Mutating a nanobody against a PaaI family thioesterase

A methionine ringed by arginines and glutamates marked this site on a PaaI family thioesterase from Nevskiaceae, a surface made of strands and adjoining loops. The binder was a nanobody of 122 residues. All structures were predicted, and every effect on binding was judged from those predictions, with nothing measured.

Target sequence: MDSSNNTLQPRLDAAAVETIIRRGLPIAERTDFSIVRIGPGVAEMRFGYAAWMVRPGGSVSGPVLMMATDTAMYAVLLAHTQGEEMALTSDLTFHFLGRARPGDLRVMARLLKLGRRVAVMEVEIRDVADTLVMHASGTYMRPPAAGLKQLS

Starting nanobody: QVQLAESGGGLVQAGGSLRLSCAASGRTSDIYFMGWFRQAPGKERDFVAGIYVSIGKTYYADSVKGRFTITRDNYKNTLYLQMDSLKPEDTAVYYCKGNLFDEERGRFGDVWGQGTLVTVSS

Backbone model:
């Protein structure tokens, strides 16, 4: 179960992670989110509600849930890699578990593995009424080490 | 290893007020969100109000907005629900819930209190 190789320590705090996301992702400038807490292998994110987020029928749309998921995965990765901004999403698997009521989303991302070339993560999202509406897993591809991978 | 204990329920006349408390004990640092739910006779358990522990952002069911106020005392690890302008429809068993994340084991979890009865008479 727990070993020293599986115990991740963050390298950045919530404010630093949030700054990097806002600077590096133009869509984030139009999004009311906050990185609430960074802990060992974890990022907590509040994804703020706006009227554009709803679909016909009055629930938060699937694409918004997917965007919140990807943002939180990026946040937990940034926190544990000293702001490795060049990492790219490789694979995401989404399980839409219920209708998300209009309102802020509560997003928790967990870093499952931080390998040399890939990071594996999972996310849970709850809506304003505490309903679990999304579970996701995914991977990010990490860039090669500075200077070394480019020569091979 | 988190325990929740509610108190403050009772009988009150319509238009009156009550304040519920939920004392958290154990590994309270694992709690990232706390809320109140209620279950009226013959009905499902419904969300009433919640609070995001680290930033204090609050959420309310439409049926209680403007009448109920959720707060948390971080020093005492106690969640409160101030219920004003009570109606007979508010009669229910009120439950405290905590959403947990165990950082050492990487596990999500939930914990519930035992409930406290609120009866609002006309």
């Amino acid at each position: 179960m727990d070993s020293s190789n599986n115990t991740l320590q963050p390298r950045l705090d919530a404010a630093a992670v949030e700054t990097i996301i806002r600077r590096g992702l133009p869509i984030a400038e139009r999004t009311d989110f906050s990185i609430v807490r960074i802990g060992p292998g974890v990022a907590e994110m509040r994804f703020g509600y706006a009227a554009w987020m709803v679909r016909p029928g009055g629930s938060v749309s699937g694409p918004v849930l997917m965007m919140a998921t990807d943002t939180a995965m990026y946040a937990v990765l940034l926190a544990h890699t000293q702001g490795e901004e060049m990492a790219l999403t490789s694979d995401l698997t989404f399980h839409f578990l219920g209708r998300a009521r209009p309102g802020d989303l509560r997003v928790m991302a967990r870093l499952l593995k931080l390998g040399r070339r890939v990071a594996v993560m999972e996310v849970e999202i709850r809506d304003v009424a505490d309903t679990l509406v999304m579970h996701a897993s995914g991977t990010y591809m990490r860039p090669p080490a500075a200077g070394l991978k480019q020569l091979s | 290893q988190v325990q929740l204990a509610e108190s403050g329920g009772g009988l009150v006349q319509a238009g009156g007020s009550l304040r519920l408390s939920c004392a958290a004990s154990g590994r309270t640092s694992d709690i990232y969100f706390m809320g109140w739910f209620r279950q009226a006779p013959g009905k499902e358990r419904d969300f009433v109000a919640g609070i995001y522990v680290s930033i204090g952002k609050t959420y309310y069911a439409d049926s209680v907005k403007g009448r109920f106020t959720i707060t948390r005392d971080n020093y005492k690890n106690t969640l409160y629900l101030q219920m004003d302008s009570l109606k007979p429809e508010d009669t229910a068993v009120y439950y405290c819930k905590g959403n947990l994340f165990d950082e050492e084991r990487g596990r999500f979890g939930d914990v519930w209190g035992q409930g406290t009865l609120v009866t609002v008479s006309s």

Residues were numbered sequentially along each chain, without an antibody numbering scheme. At the start, the nanobody's CDR1 lay against target Glu44, Arg106 and that methionine, Met108. CDR2 reached from target Val36 to Asp104, CDR3 spanned target Arg37, Met108, Arg126 and Asp130, and framework phenylalanines met the target loop around Asp130. Each mutant was made from the best design so far, called the parent, and compared with it.

1. F101Y/R105K changed two CDR3 residues. Phe101 had rested on target Val42, Met108 and Arg110, while Arg105 had no lasting contact. The verdict from the prediction was weaker binding, and the parent stayed. No reliable complex emerged, so the new side chains could not be placed with confidence, nor their effects separated.

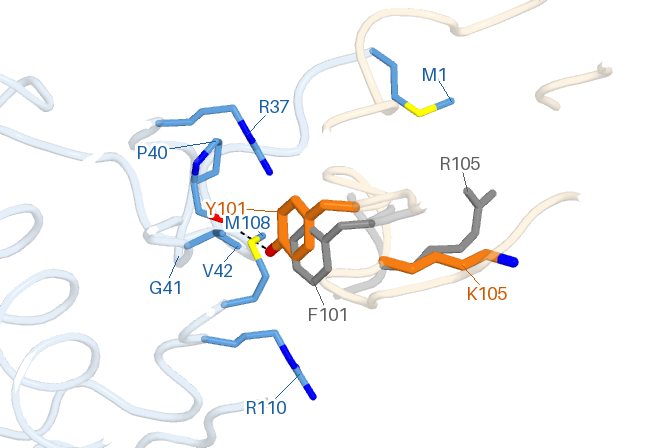
F101Y/R105K near target Val42, Met108 and Arg110, with old side chains in gray, new ones in orange and target residues in blue. In every panel, a dashed line is a polar contact in that particular model; the text counts only contacts that most of the models share.

2. Y59F/N99A removed polar groups from CDR2 and CDR3. Tyr59 had hydrogen-bonded to target Asp104 and lain against Val128, and Asn99 had hydrogen-bonded to target Asp130. The mutant was expected to bind less tightly than the parent and was dropped. Its placement was uncertain. Each mutation took a hydrogen-bond donor away from an aspartate, and either could have been costly.

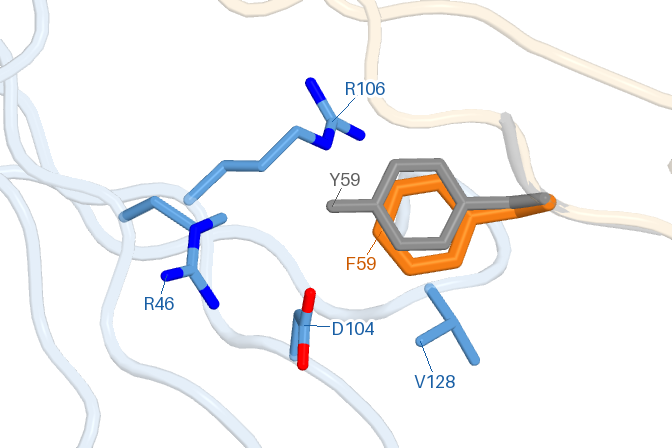
Y59F laid onto the parent's pose, near target Asp104 and Val128.

3. F101Y alone added a hydroxyl to the CDR3 ring that covered target Val42, Met108 and Arg110. In the model the change seemed to hurt, and Phe101 stayed. Again the complex was poorly defined, showing that this mutation could do harm without R105K. A hydroxyl pressed against valine and methionine may have lost its water without finding another partner.

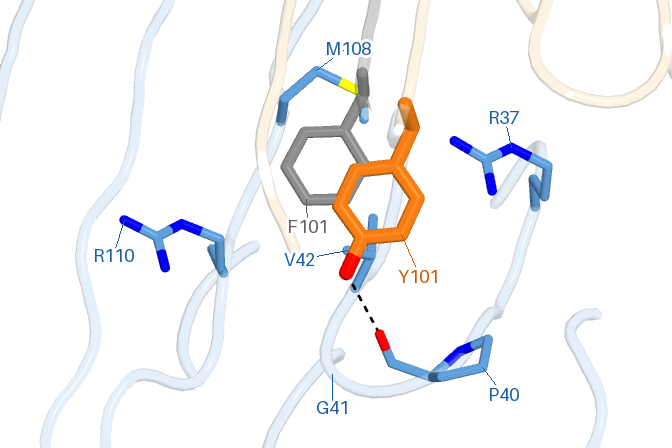
F101Y beside target Val42, Met108 and Arg110.

4. Y32N put a small amide in CDR1, where tyrosine had leaned on target Glu44 and Met108. Here the prediction was for much tighter binding, and the mutant became the parent. Asn32 hydrogen-bonded to target Glu44, while the nanobody's Asn99 switched its hydrogen bond from target Asp130 to Arg106. A short donor probably suited the glutamate better than a bulky ring did, though the rearrangement may also have contributed.

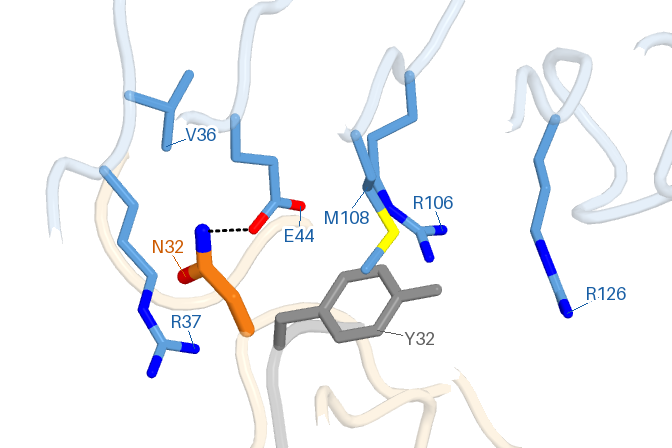
Y32N with target Glu44, Arg106 and Met108.

5. N32Y/E103L restored the CDR1 tyrosine and put leucine in CDR3. Asn32 had hydrogen-bonded to target Glu44, and Glu103 had rested on target Pro40. The mutant was expected to bind far less tightly than the parent and was discarded. No trustworthy arrangement was found. Undoing the previous gain plausibly explained part of the loss, but the starting design had docked with Tyr32, so leucine may have added a penalty.

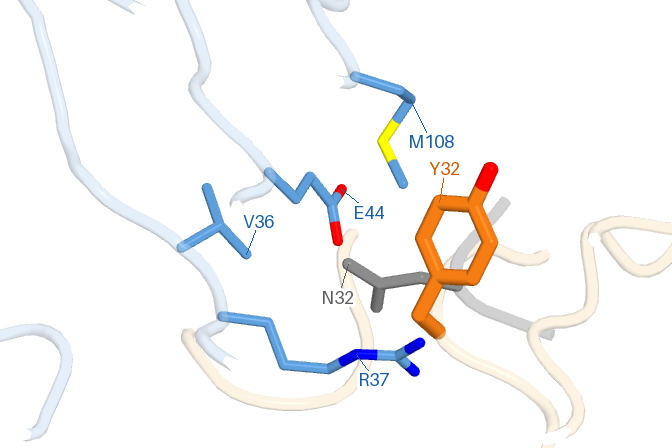
N32Y near target Val36, Arg37, Glu44 and Met108.

6. Y52I replaced a CDR2 ring that had lain against target Val36, Arg46 and Arg106. The change seemed to hurt predicted binding badly, so Tyr52 stayed. The model could not settle on a complex. Arginines often stack against flat aromatic faces, and a short, branched isoleucine probably could not offer a comparable surface.

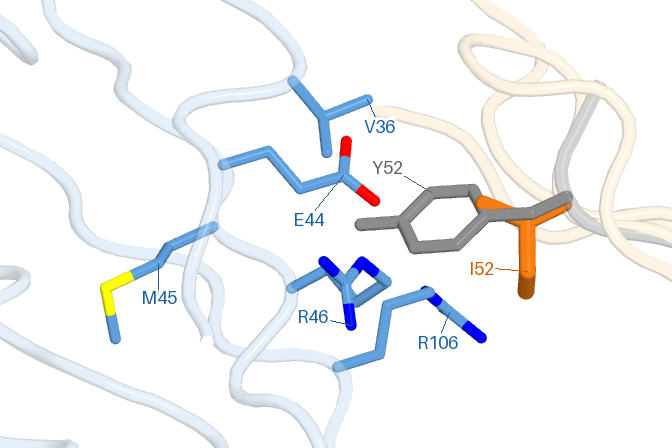
Y52I laid onto the parent's pose, near target Val36, Arg46 and Arg106.

7. D30N removed a negative charge from CDR1, at a residue that had met target Arg37 through a backbone hydrogen bond. Computed binding came out about the same, and the parent was kept. Asn30 only grazed the arginine, suggesting that neither the charge nor that bond mattered much.

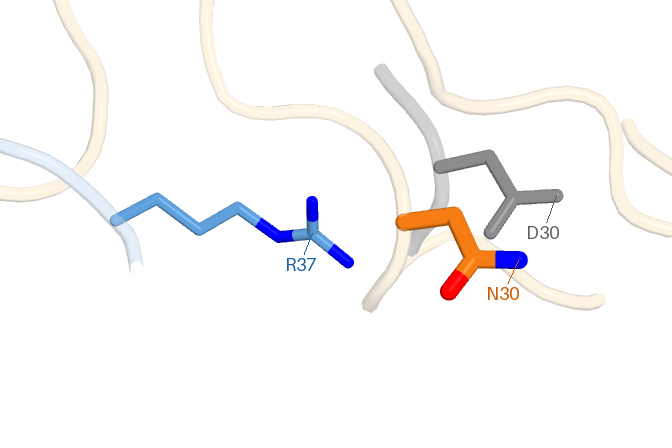
D30N beside target Arg37.

8. Y52F/K57Y altered two CDR2 residues. Tyr52 had contacted target Val36, Arg46 and Arg106, while Lys57 had formed a salt bridge with target Asp104, close to the like charge of Arg46. The mutant was expected to bind less tightly and was set aside. Phe52 kept both arginines but left Val36, Tyr57 merely brushed Asp104, and the nanobody's Phe101 lost target Arg110. The missing salt bridge was a plausible cause, although the missing hydroxyl could also have mattered.

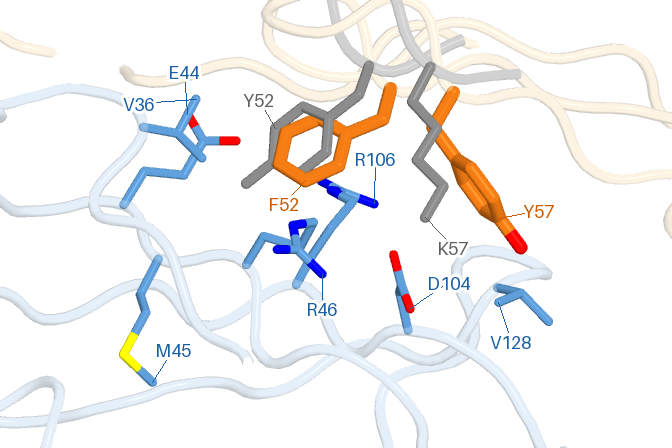
Y52F/K57Y with target Val36, Arg46, Asp104 and Arg106.

9. S54T added a methyl group to a CDR2 serine that had only skimmed target Val36. The change seemed to help greatly in the prediction, and it was carried forward. Thr54 packed against target Val36 and Glu44 and hydrogen-bonded to the glutamate, while Asn32 gave up its own bond there. The nanobody's Tyr52 left Val36 and also bonded to Glu44. Elsewhere Ile55 reached target Arg46, Asn99 met target Arg126, and Lys97 bonded to the backbone of target Asp130. The methyl probably filled a gap while holding the hydroxyl toward the carboxylate.

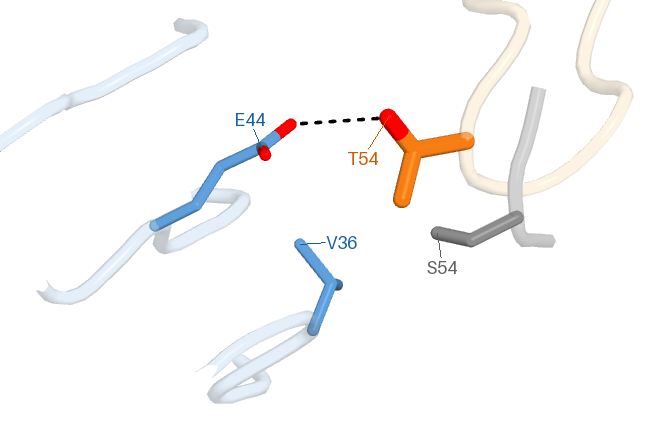
S54T with target Val36 and Glu44.

10. D110E lengthened a CDR3 acid that had formed a salt bridge with target Arg126, near the like-charged Asp130. The predicted result was weaker binding, and Asp110 stayed. Glu110 scarcely reached the arginine. The nanobody's Asn99 lost its bond to target Arg106 and its contact with Asp130, although framework Phe47 gained target Val128. The charge was unchanged, so the extra methylene probably put the carboxylate out of position.

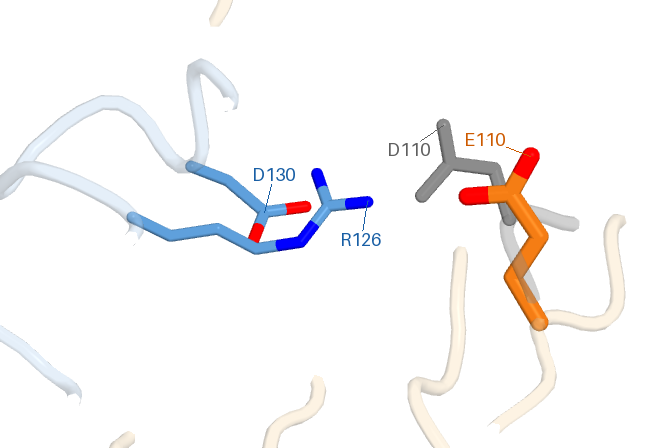
D110E near target Arg126 and Asp130.

11. Y52H/N99L changed CDR2 and CDR3 together. Tyr52 had hydrogen-bonded to target Glu44 and lain against Arg46 and Arg106. Asn99 had bonded to target Arg106 and touched Arg126 and Asp130. The mutant was expected to bind far less tightly and was rejected. It gave no dependable complex. Histidine offered a smaller ring and leucine brought a nonpolar group among charges, so either might have been responsible.

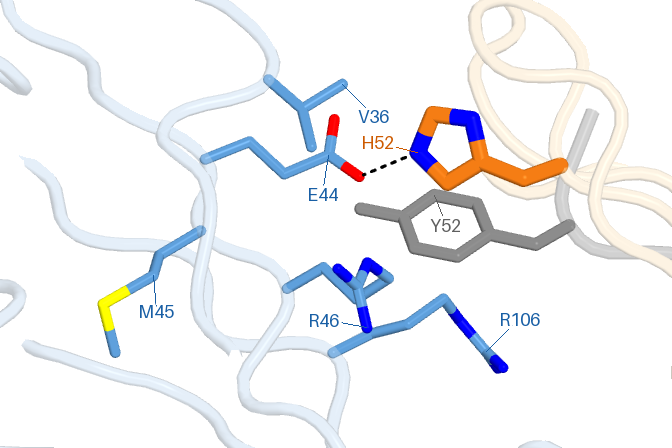
Y52H near target Glu44, Arg46 and Arg106.

12. Y59K/R105Y replaced the CDR2 tyrosine that had bonded to target Asp104 and touched Val128, along with a CDR3 arginine that had grazed target Arg110. The pair seemed to make little difference to modelled binding, and the parent remained. Lys59 formed a salt bridge with target Asp104 but approached the positive Arg46, and Tyr105 brushed target Pro40. The nanobody shifted: its Asn32 gained target Val36, Arg37 and Glu44, its Phe33 left target Arg106 and Asp130, and its Phe47 left target Ala129. Gains and losses apparently cancelled.

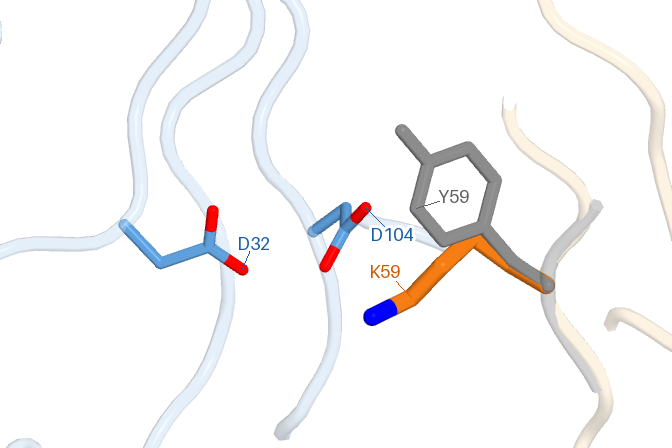
Y59K near target Asp32 and Asp104, with the parent laid onto the mutant's pose.

13. I55W enlarged a CDR2 residue that had rested on target Val36 and Arg46. The prediction came down on the side of weaker binding, so Ile55 stayed. Trp55 kept both contacts and added target Arg106, and the nanobody's Phe101 reached target Arg37. However, Tyr52 lost its packing against target Glu44 and Arg46, and Thr54 lost its bond to Glu44. The large ring probably crowded out neighbors whose contacts were worth more than its own.

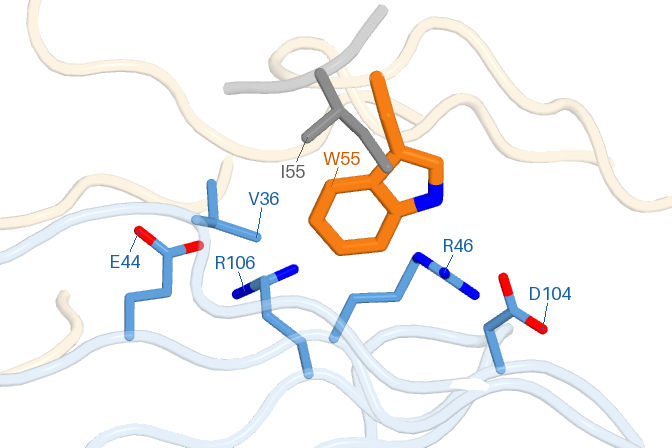
I55W with target Val36, Glu44, Arg46 and Arg106.

14. F33H/F108Y made two rings more polar. Phe33 in CDR1 had lain on target Arg106 and Asp130, and Phe108 in CDR3 on target Met108 and Glu124. The mutant was expected to bind far less tightly than the parent and was not kept. Its docking was unresolved. Burying a new polar group at either position could have been costly, but neither mutation was tested alone.

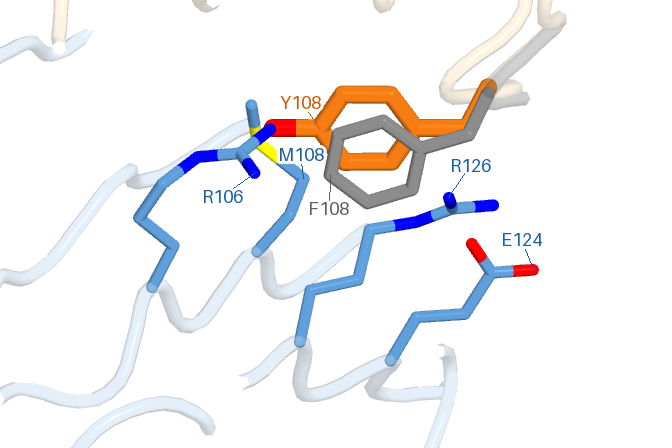
F108Y laid onto the parent's pose, near target Met108 and Glu124.

15. K97E reversed a charge in CDR3. Lys97 had held target Asp130 through a salt bridge and a bond to its backbone, despite the positive target Arg126 nearby. The change seemed to hurt severely in the model, and Lys97 stayed. No credible complex formed. Glutamate might have suited the arginine, but it probably turned attraction to Asp130 into repulsion.

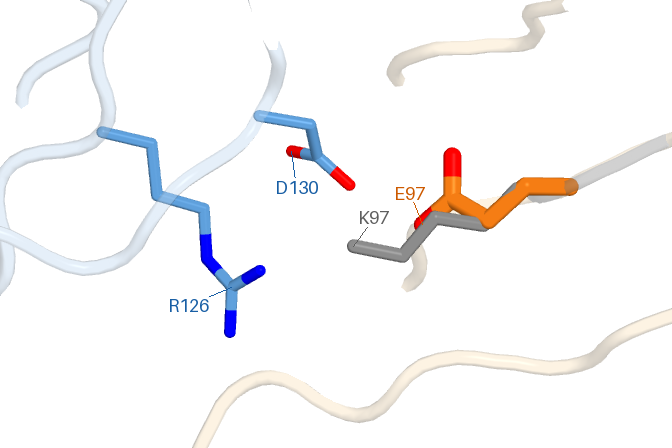
K97E laid onto the parent's pose, near target Arg126 and Asp130.

16. Y52W/E103G enlarged the CDR2 ring and removed a CDR3 side chain. Tyr52 had bonded to target Glu44 and packed against it, Arg46 and Arg106, while Glu103 had only grazed target Pro40. The predicted result was tighter binding, and both mutations were kept. Trp52 retained a hydrogen bond to Glu44, stayed against both arginines and added target Met45 and Leu105. Gly103 remained marginal. The nanobody's Phe108 gained target Arg110, while Ile55 left target Arg46 and Asn99 left target Asp130. The broad indole with its NH donor was the likelier source of the gain, but glycine's share was not isolated.

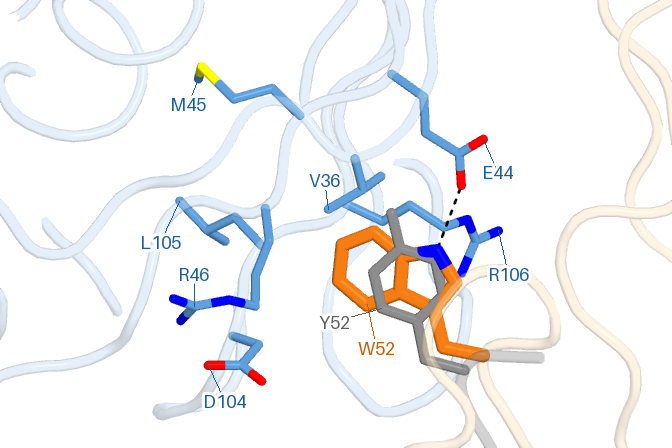
Y52W with target Glu44, Met45, Arg46, Leu105 and Arg106.

The best design overall carried Y32N/Y52W/S54T/E103G. It was predicted to bind far better than the starting nanobody, with a confidently modelled interface.

Final nanobody: QVQLAESGGGLVQAGGSLRLSCAASGRTSDINFMGWFRQAPGKERDFVAGIWVTIGKTYYADSVKGRFTITRDNYKNTLYLQMDSLKPEDTAVYYCKGNLFDGERGRFGDVWGQGTLVTVSS

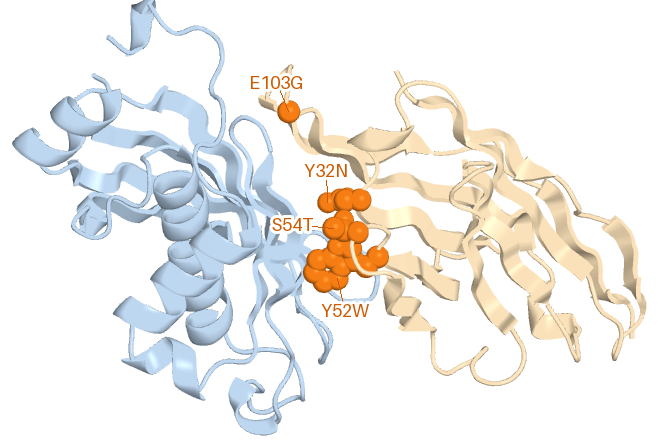
The whole final complex, with the target in pale blue, the nanobody in pale orange and the side chains that differ from the start as orange spheres.

For this target, the predictions favored hydrogen-bond donors gathered around its Glu44. In the nanobody, that meant a compact asparagine at 32, threonine at 54 to meet target Val36 as well, and a large aromatic at 52 against target Arg46 and Arg106. The best design also kept phenylalanines at 101 and 108 over target Met108, and another at 33 against target Arg106.

Around that center, the predictions favored matched charges of suitable length: nanobody Lys97 for target Asp130, nanobody Asp110 for target Arg126, and nanobody Lys57 with a donor at 59 for target Asp104. They disfavored isoleucine at 52, tryptophan at 55, a ring hydroxyl at 101, charge reversal at 97 and a longer acid at 110.